The target is a DUF7007 domain-containing protein from Giesbergeria, and the sequence shown may be a single domain of it. Its binding site combines acidic, aromatic and aliphatic residues on helices with several loop residues and a short piece of strand. The design is a 67-residue helical minibinder. All structures and binding outcomes here are computed, not measured.

Target sequence: MLISTPWGISQKIYQLGLGILEIQTLVHGGIGVPFSLRKKFPQAFQRLLESDWALQDGEYFWFERDQNFCIPVIAFPFIAKTRDRFLDAIDTLRDWHPDLYEALYGVKLTPANSYLLHIESVGFGDS

Starting binder sequence: MEKEFYRMMLDLARSPEIRSALRELAFRRGYELFSEGFFSLNSIYRSALSNPEQALELYRAVKAELQ

Predicted complex (target, then binder):
Amino acid sequence: MLISTPWGISQKIYQLGLGILEIQTLVHGGIGVPFSLRKKFPQAFQRLLESDWALQDGEYFWFERDQNFCIPVIAFPFIAKTRDRFLDAIDTLRDWHPDLYEALYGVKLTPANSYLLHIESVGFGDS
Amino acid sequence: MEKEFYRMMLDLARSPEIRSALRELAFRRGYELFSEGFFSLNSIYRSALSNPEQALELYRAVKAELQ
């Protein structure tokens, strides 16, 4: 079956449970979470569902596979294929979306434990 | 501090298009960077860190093509 996604027409579709889809396209892929599951996301993620992190198309929130995949994997841990995949999602959130990680877990991150905070701490300037 | 390396990583974080182009170019050149098995931005980062000059070479070439 072929469906249109933000990254093109699907090449492969995998059902992950609860209507959640894993999609591979010619050039990319991602995870689709039905709009009906919106309330199941942690409160810390609710604003993000209206942002560029979660592309909305065809009654799904779409999360690209390399970075934004961490959002649905953390919200619905059963879709992680292995524990290593779940831990990778946590690490991705911490490193690349520290504000969301802090909101979700109620902690404060530093440049020592988040790569984006490290990049910001050394500045894009010349210091 | 490698300012260009940090900028590369931010571009990769922000653009699936750049990531896809990097993966394709690395494959064409026979590099292991961005090979099959990369399923997260942190895998991409670790791969780029293992050979930063090669990663930057690919990044510059992709940026020129995508213009």

Each round mutates the parent sequence, meaning the best design so far, and is compared with it. Residues belong to the binder unless identified as the target's.

Round 1 combines S40T, L41M and S47N. S40, in a loop, rests on target F69 and hydrogen-bonds to target D88. In helix 3, L41 lies against target Q67 and W96 and makes a backbone hydrogen bond with target D66, while S47 has no lasting contact. The set is predicted to be neutral and is not kept. T40 and M41 preserve the old interactions, as similar side chains often do, although N42 loses hold of target D95.

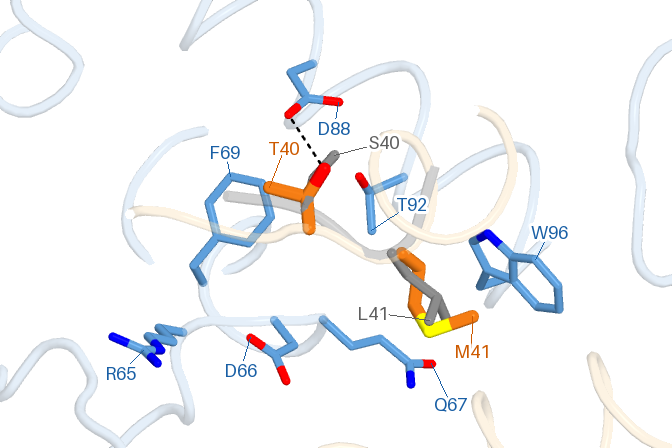
S40T and L41M near target D66, Q67, F69, D88 and W96, with old side chains gray, new ones orange and target residues blue. Only one of the repeated predictions is pictured each time, with dashes for its possible hydrogen bonds; the discussion ignores those that don't recur across predictions.

Round 2 makes L41S and Y45L in helix 3, replacing the leucine on target Q67 and W96 and a tyrosine on target Y115. Computed binding stays about level, and the parent sequence stands. The binder shifts, so that L45 takes over target Q67 and W96 and the backbone of S41 bonds to target R85. New packing by F38 may offset the loss of the S40 contacts.

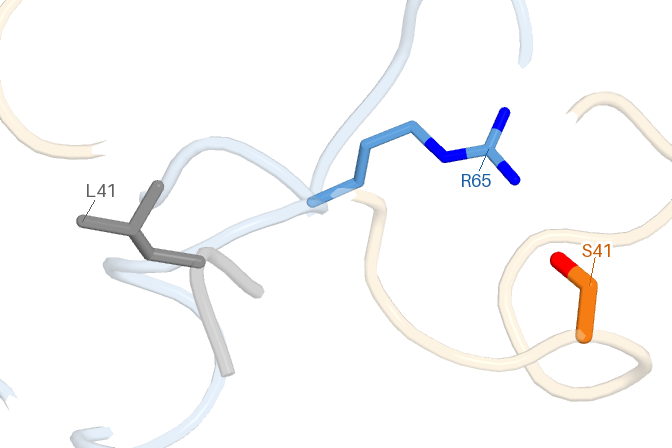
L41S near target R65, with the old binder laid onto the new pose.

Round 3 tests A13Y in helix 1, where the small alanine touches target W96. The mutation is predicted to strengthen binding and enters the parent sequence. Y13 lies against both Q67 and W96 of the target and adds a backbone hydrogen bond to the glutamine, while R14 gains a salt bridge to target D126. The ring probably fills space that a methyl group leaves open.

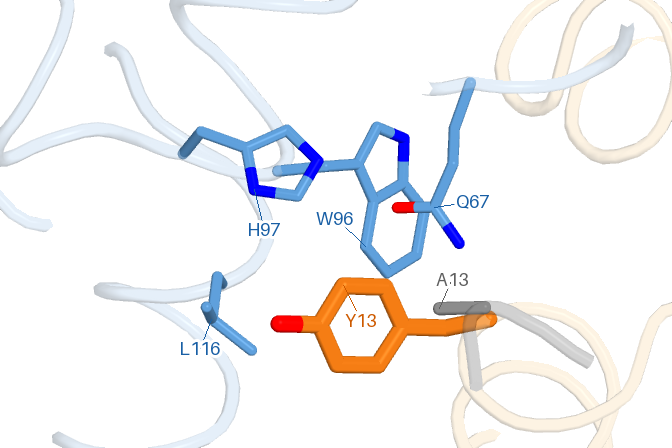
A13Y with target Q67, W96, H97 and L116.

Round 4 pairs L41M with N42T. L41 sits on target Q67 and W96, and N42 hydrogen-bonds to target D95, W96 and the backbone of D91. Predicted affinity rises, and both mutations are carried forward. M41 repeats the leucine's contacts, whereas T42 settles against target D88 and D91 and hydrogen-bonds to target T92. R46 also forms a salt bridge with target D91. The new contacts point toward the threonine, but neither mutation is tested alone.

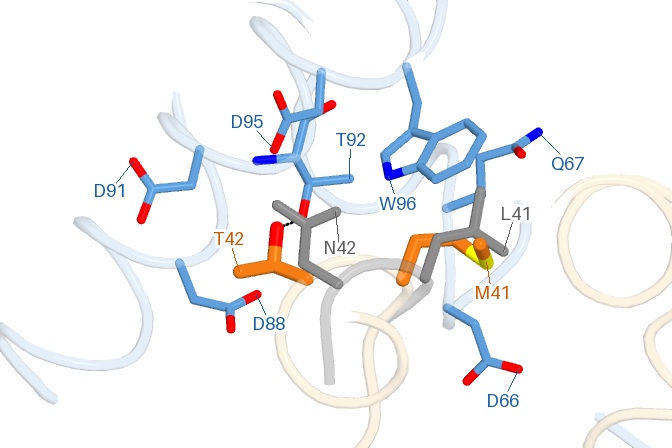
N42T and L41M among target Q67, D88, D91, T92, D95 and W96.

Round 5 introduces F5N in helix 1 and S20D in helix 2. F5 only grazes target Y115, as S20 does target V27 and R65. Computed binding goes down sharply, and the pair is discarded. N5 has no steady partner. D20 bonds to target H28 and R65 but also brings its negative charge close to target D66. That repulsion could be costly, as could removing a phenylalanine that may support the binder's fold.

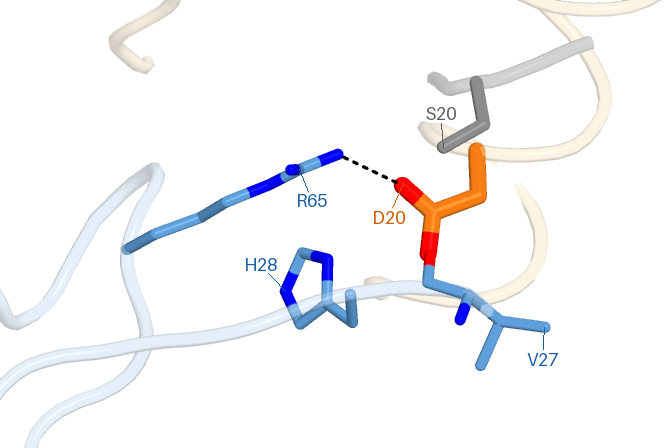
S20D beside target V27, H28 and R65.

Round 6 makes S20G alone, removing the serine's light touch on target V27 and R65. Predicted affinity is essentially unchanged, so serine stays. G20 still brushes target V27, and the hydroxyl seems to contribute little.

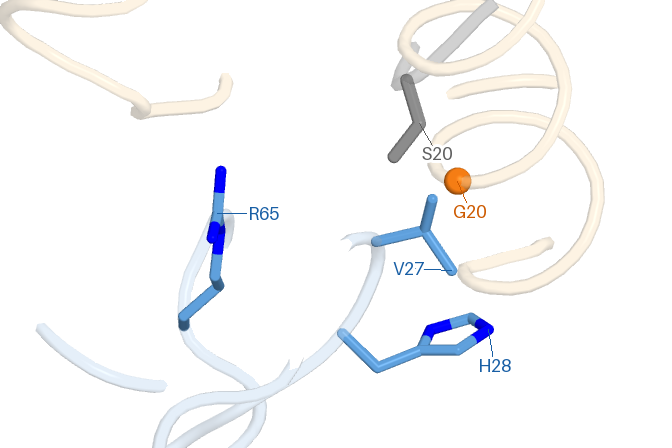
S20G beside target V27, H28 and R65.

Round 7 enlarges the helix 3 residue resting on target Y115, through Y45W. The mutation is computed to be strongly unfavorable and is dropped. W45 reaches target W96, Y115 and I119, so the contacts alone do not explain the result. The bulkier indole may fit only with strain.

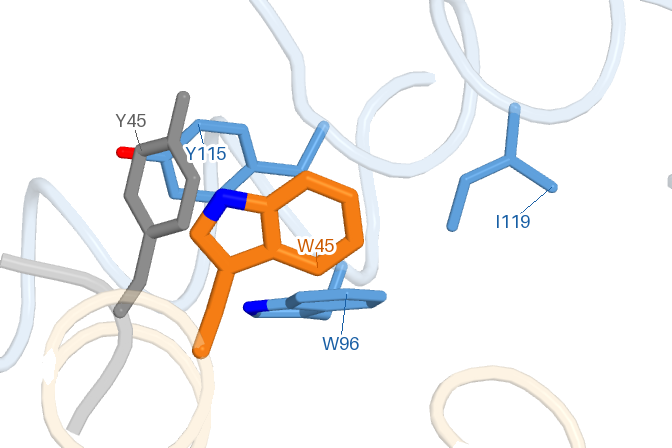
Y45W with target W96, Y115 and I119.

Round 8 applies R19D in helix 2, where the arginine forms salt bridges with target E64 and D66. This is predicted to be severely deleterious, and R19 is retained. The variant has no reliably modelled placement on the target. Putting a carboxylate opposite these acidic residues most likely turns attraction into repulsion.

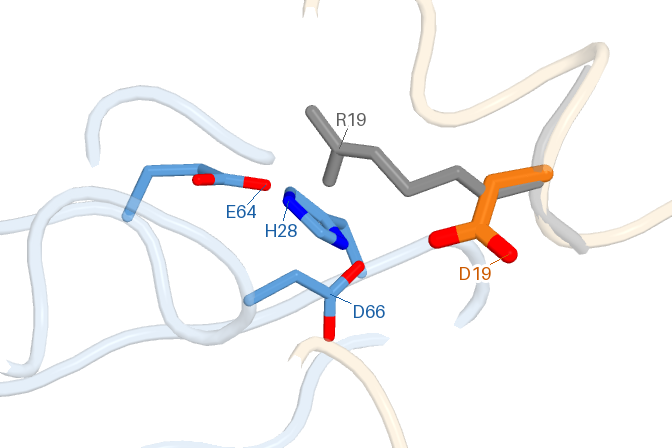
R19D near target H28, E64 and D66, with the variant laid onto the earlier design's pose.

Round 9 brings together S20E, S43R and S47A. S20 is marginally in contact with target V27 and R65. In helix 3, S43 skims target D88 and S47 has no regular partner. Computed binding goes up, and all three join the parent sequence. R43 forms a salt bridge with target D88, adding positive charge along an acidic helix, while A47 stays out of contact. E20 bonds to target H28 and R65 and lies near target D66, much as D20 does in round 5. Its extra length may ease the repulsion, but the accompanying mutations could equally explain the difference. R23 pairs with target D66, though it also does so in rounds 5 to 7, which bring no gain.

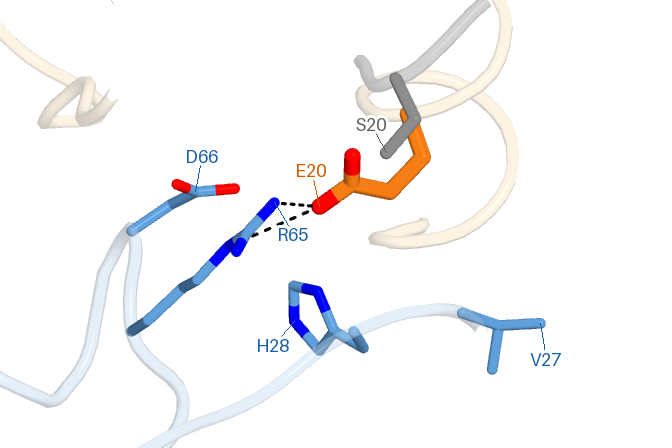
S20E with target V27, H28, R65 and D66.

Round 10 tries R14K and P16N. R14, in helix 1, pairs with target D126, and P16, in helix 2, leans on target H28. The effect on binding is computed to be negligible, and neither is adopted. K14 keeps the salt bridge, and N16 touches target H28 and E64. Each apparently covers the role of the residue it replaces.

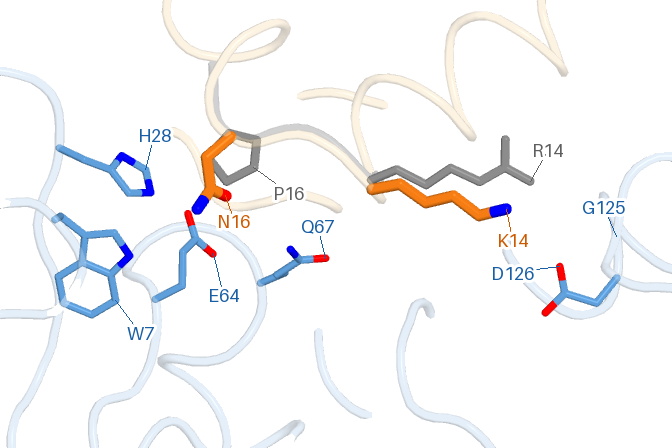
P16N and R14K with target H28, E64, G125 and D126.

Round 11 restores three starting residues through E20S, T42N and R43S. In the parent sequence, E20 engages target H28 and R65, and R43 pairs with target D88. T42 is now modelled against target D91, with hydrogen bonds to that residue's backbone and to target D95 and W96. Predicted affinity falls, so the reversions are rejected. N42 makes the same hydrogen bonds as the threonine, but S20 bonds only to the backbone of target V27, S43 loses contact, and R46 no longer pairs with target D91. The lost salt bridges are a plausible cause.

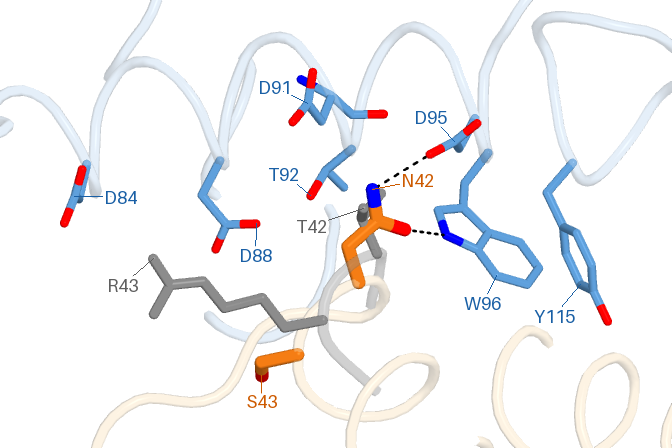
T42N and R43S with target D88, D91, D95 and W96.

Round 12 combines R14F, R19Q and T42D. The arginines pair with target D126, E64 and D66, and T42 sits among target D91, D95 and W96. The combination is predicted to weaken binding greatly and is set aside. No dependable bound structure emerges. Removing positive charges and adding a negative one probably suits this acidic surface poorly, though the blame cannot be assigned to one mutation.

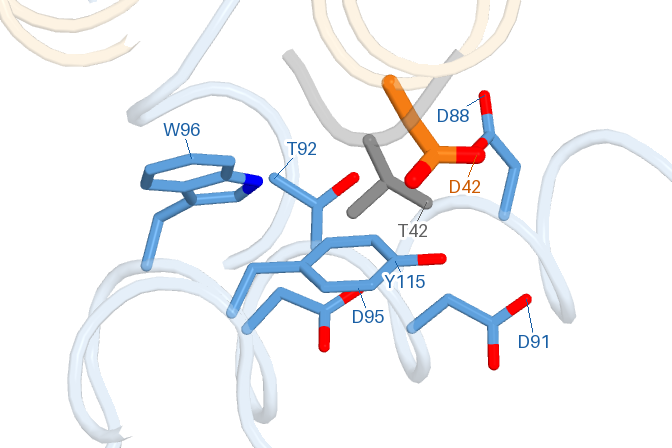
T42D near target D88, D91, D95 and W96, with the variant laid onto the earlier design's pose.

Round 13 makes R46S in helix 3. The arginine pairs with target D91 and both rests on and hydrogen-bonds to target Y115, while lying near the like charge of target R94. The mutation is computed to be unfavorable, and R46 remains. S46 keeps the hydrogen bond but loses the salt bridge and the packing. Together these appear to outweigh any repulsion from target R94.

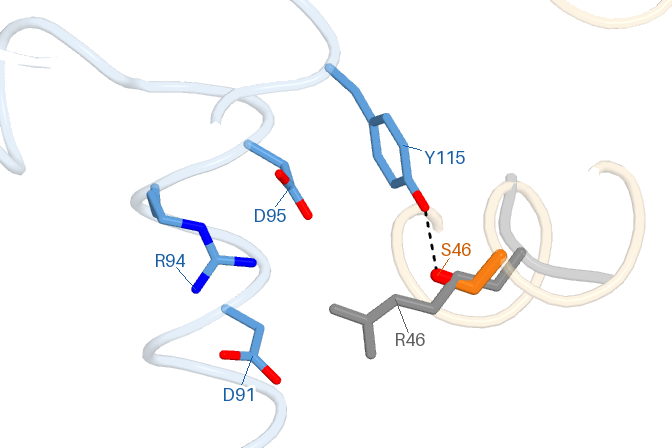
R46S with target D91, R94, D95 and Y115.

Round 14 introduces Y6W, E20P and R23L. Y6, in helix 1, hydrogen-bonds to target H118 and nestles against it and target I119, V122 and F124. In helix 2, E20 binds target H28 and R65, and R23 pairs with target D66. Predicted affinity falls steeply, and the parent sequence is unchanged. W6 keeps only a faint contact with target I119, P20 rests on target H28, and L23 has no stable partner. Lost packing, lost salt bridges and a proline inside a helix may each contribute.

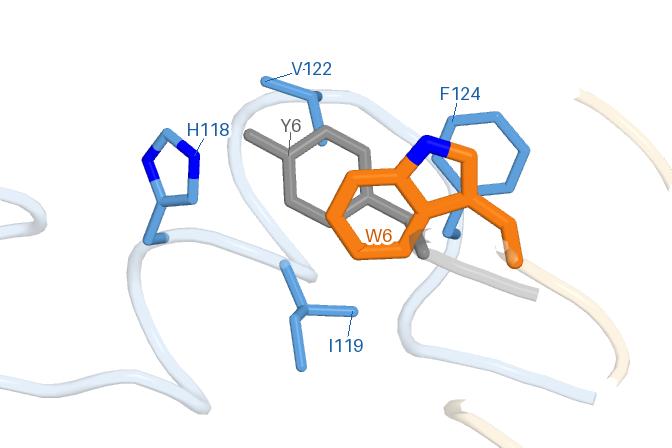
Y6W with target H118, I119, V122 and F124.

Round 15 tests E20F and F38W. E20 has its polar contacts with target H28 and R65, and the loop residue F38 lies on target R65, F69 and R85. The pair is predicted to be neutral and is not retained. F20 rests on target V27, and W38 trades target R65 for D88. The glutamate therefore seems replaceable, unless the tryptophan is compensating for its loss.

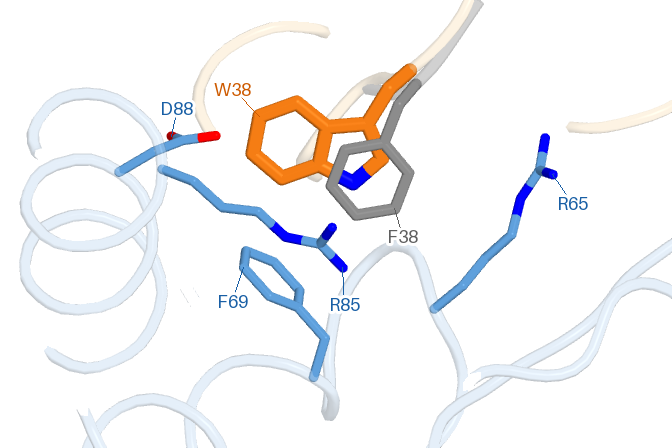
F38W with target R65, F69, R85 and D88.

Round 16 makes F39K and L49R. F39, in the loop, is only loosely in touch with target R65, D66 and R85, and L49, in helix 3, has no persistent contact. The pair is computed to be favorable and is kept. The contacts explain little, since K39 merely grazes target D66 and R49 finds no steady partner. R43 does gain a salt bridge to target D84, while F38 leaves target F69 and R85. Added positive charge may attract the acidic site from a distance.

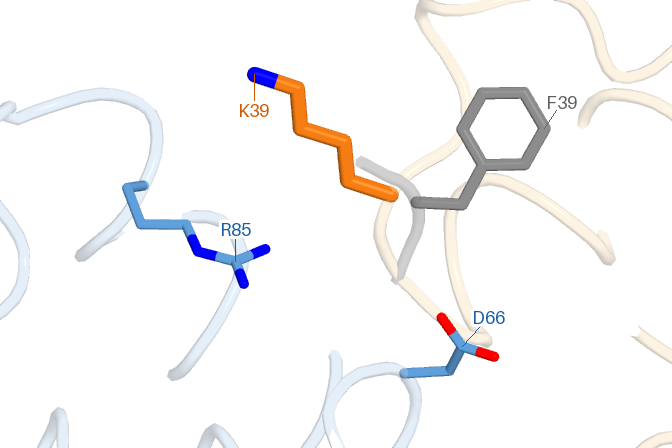
F39K near target D66 and R85.

The best design overall carries A13Y, S20E, F39K, L41M, N42T, S43R, S47A and L49R. It is predicted to bind far better than the starting design, with a confidently modelled interface.

Final binder sequence: MEKEFYRMMLDLYRSPEIREALRELAFRRGYELFSEGFKSMTRIYRAARSNPEQALELYRAVKAELQ

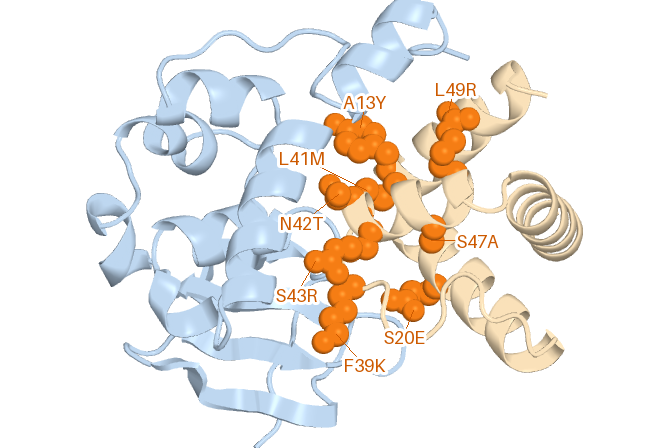
The whole final complex, with the target pale blue, the binder pale orange and side chains that differ from the start as orange spheres.

For this target, the predictions favor well-fitted nonpolar packing flanked by positive charge. Y6 and L10 cover the patch around target I119 and F124, while Y13, M41 and Y45 gather around target W96, with tyrosine preferred to alanine at position 13. Arginines answer the acidic residues: R19 faces target E64 and D66, R43 faces target D84 and D88, and R46 faces target D91. Small polar residues at 40 and 42 supply hydrogen bonds, and position 20 accepts serine, glycine, glutamate or phenylalanine in the combinations tried.

The predictions argue most directly against an acid at 19, tryptophan at 45 and serine at 46. Tryptophan at 6, aspartate at 20 or 42, and proline at 20 also warrant caution, though each appears only alongside other mutations.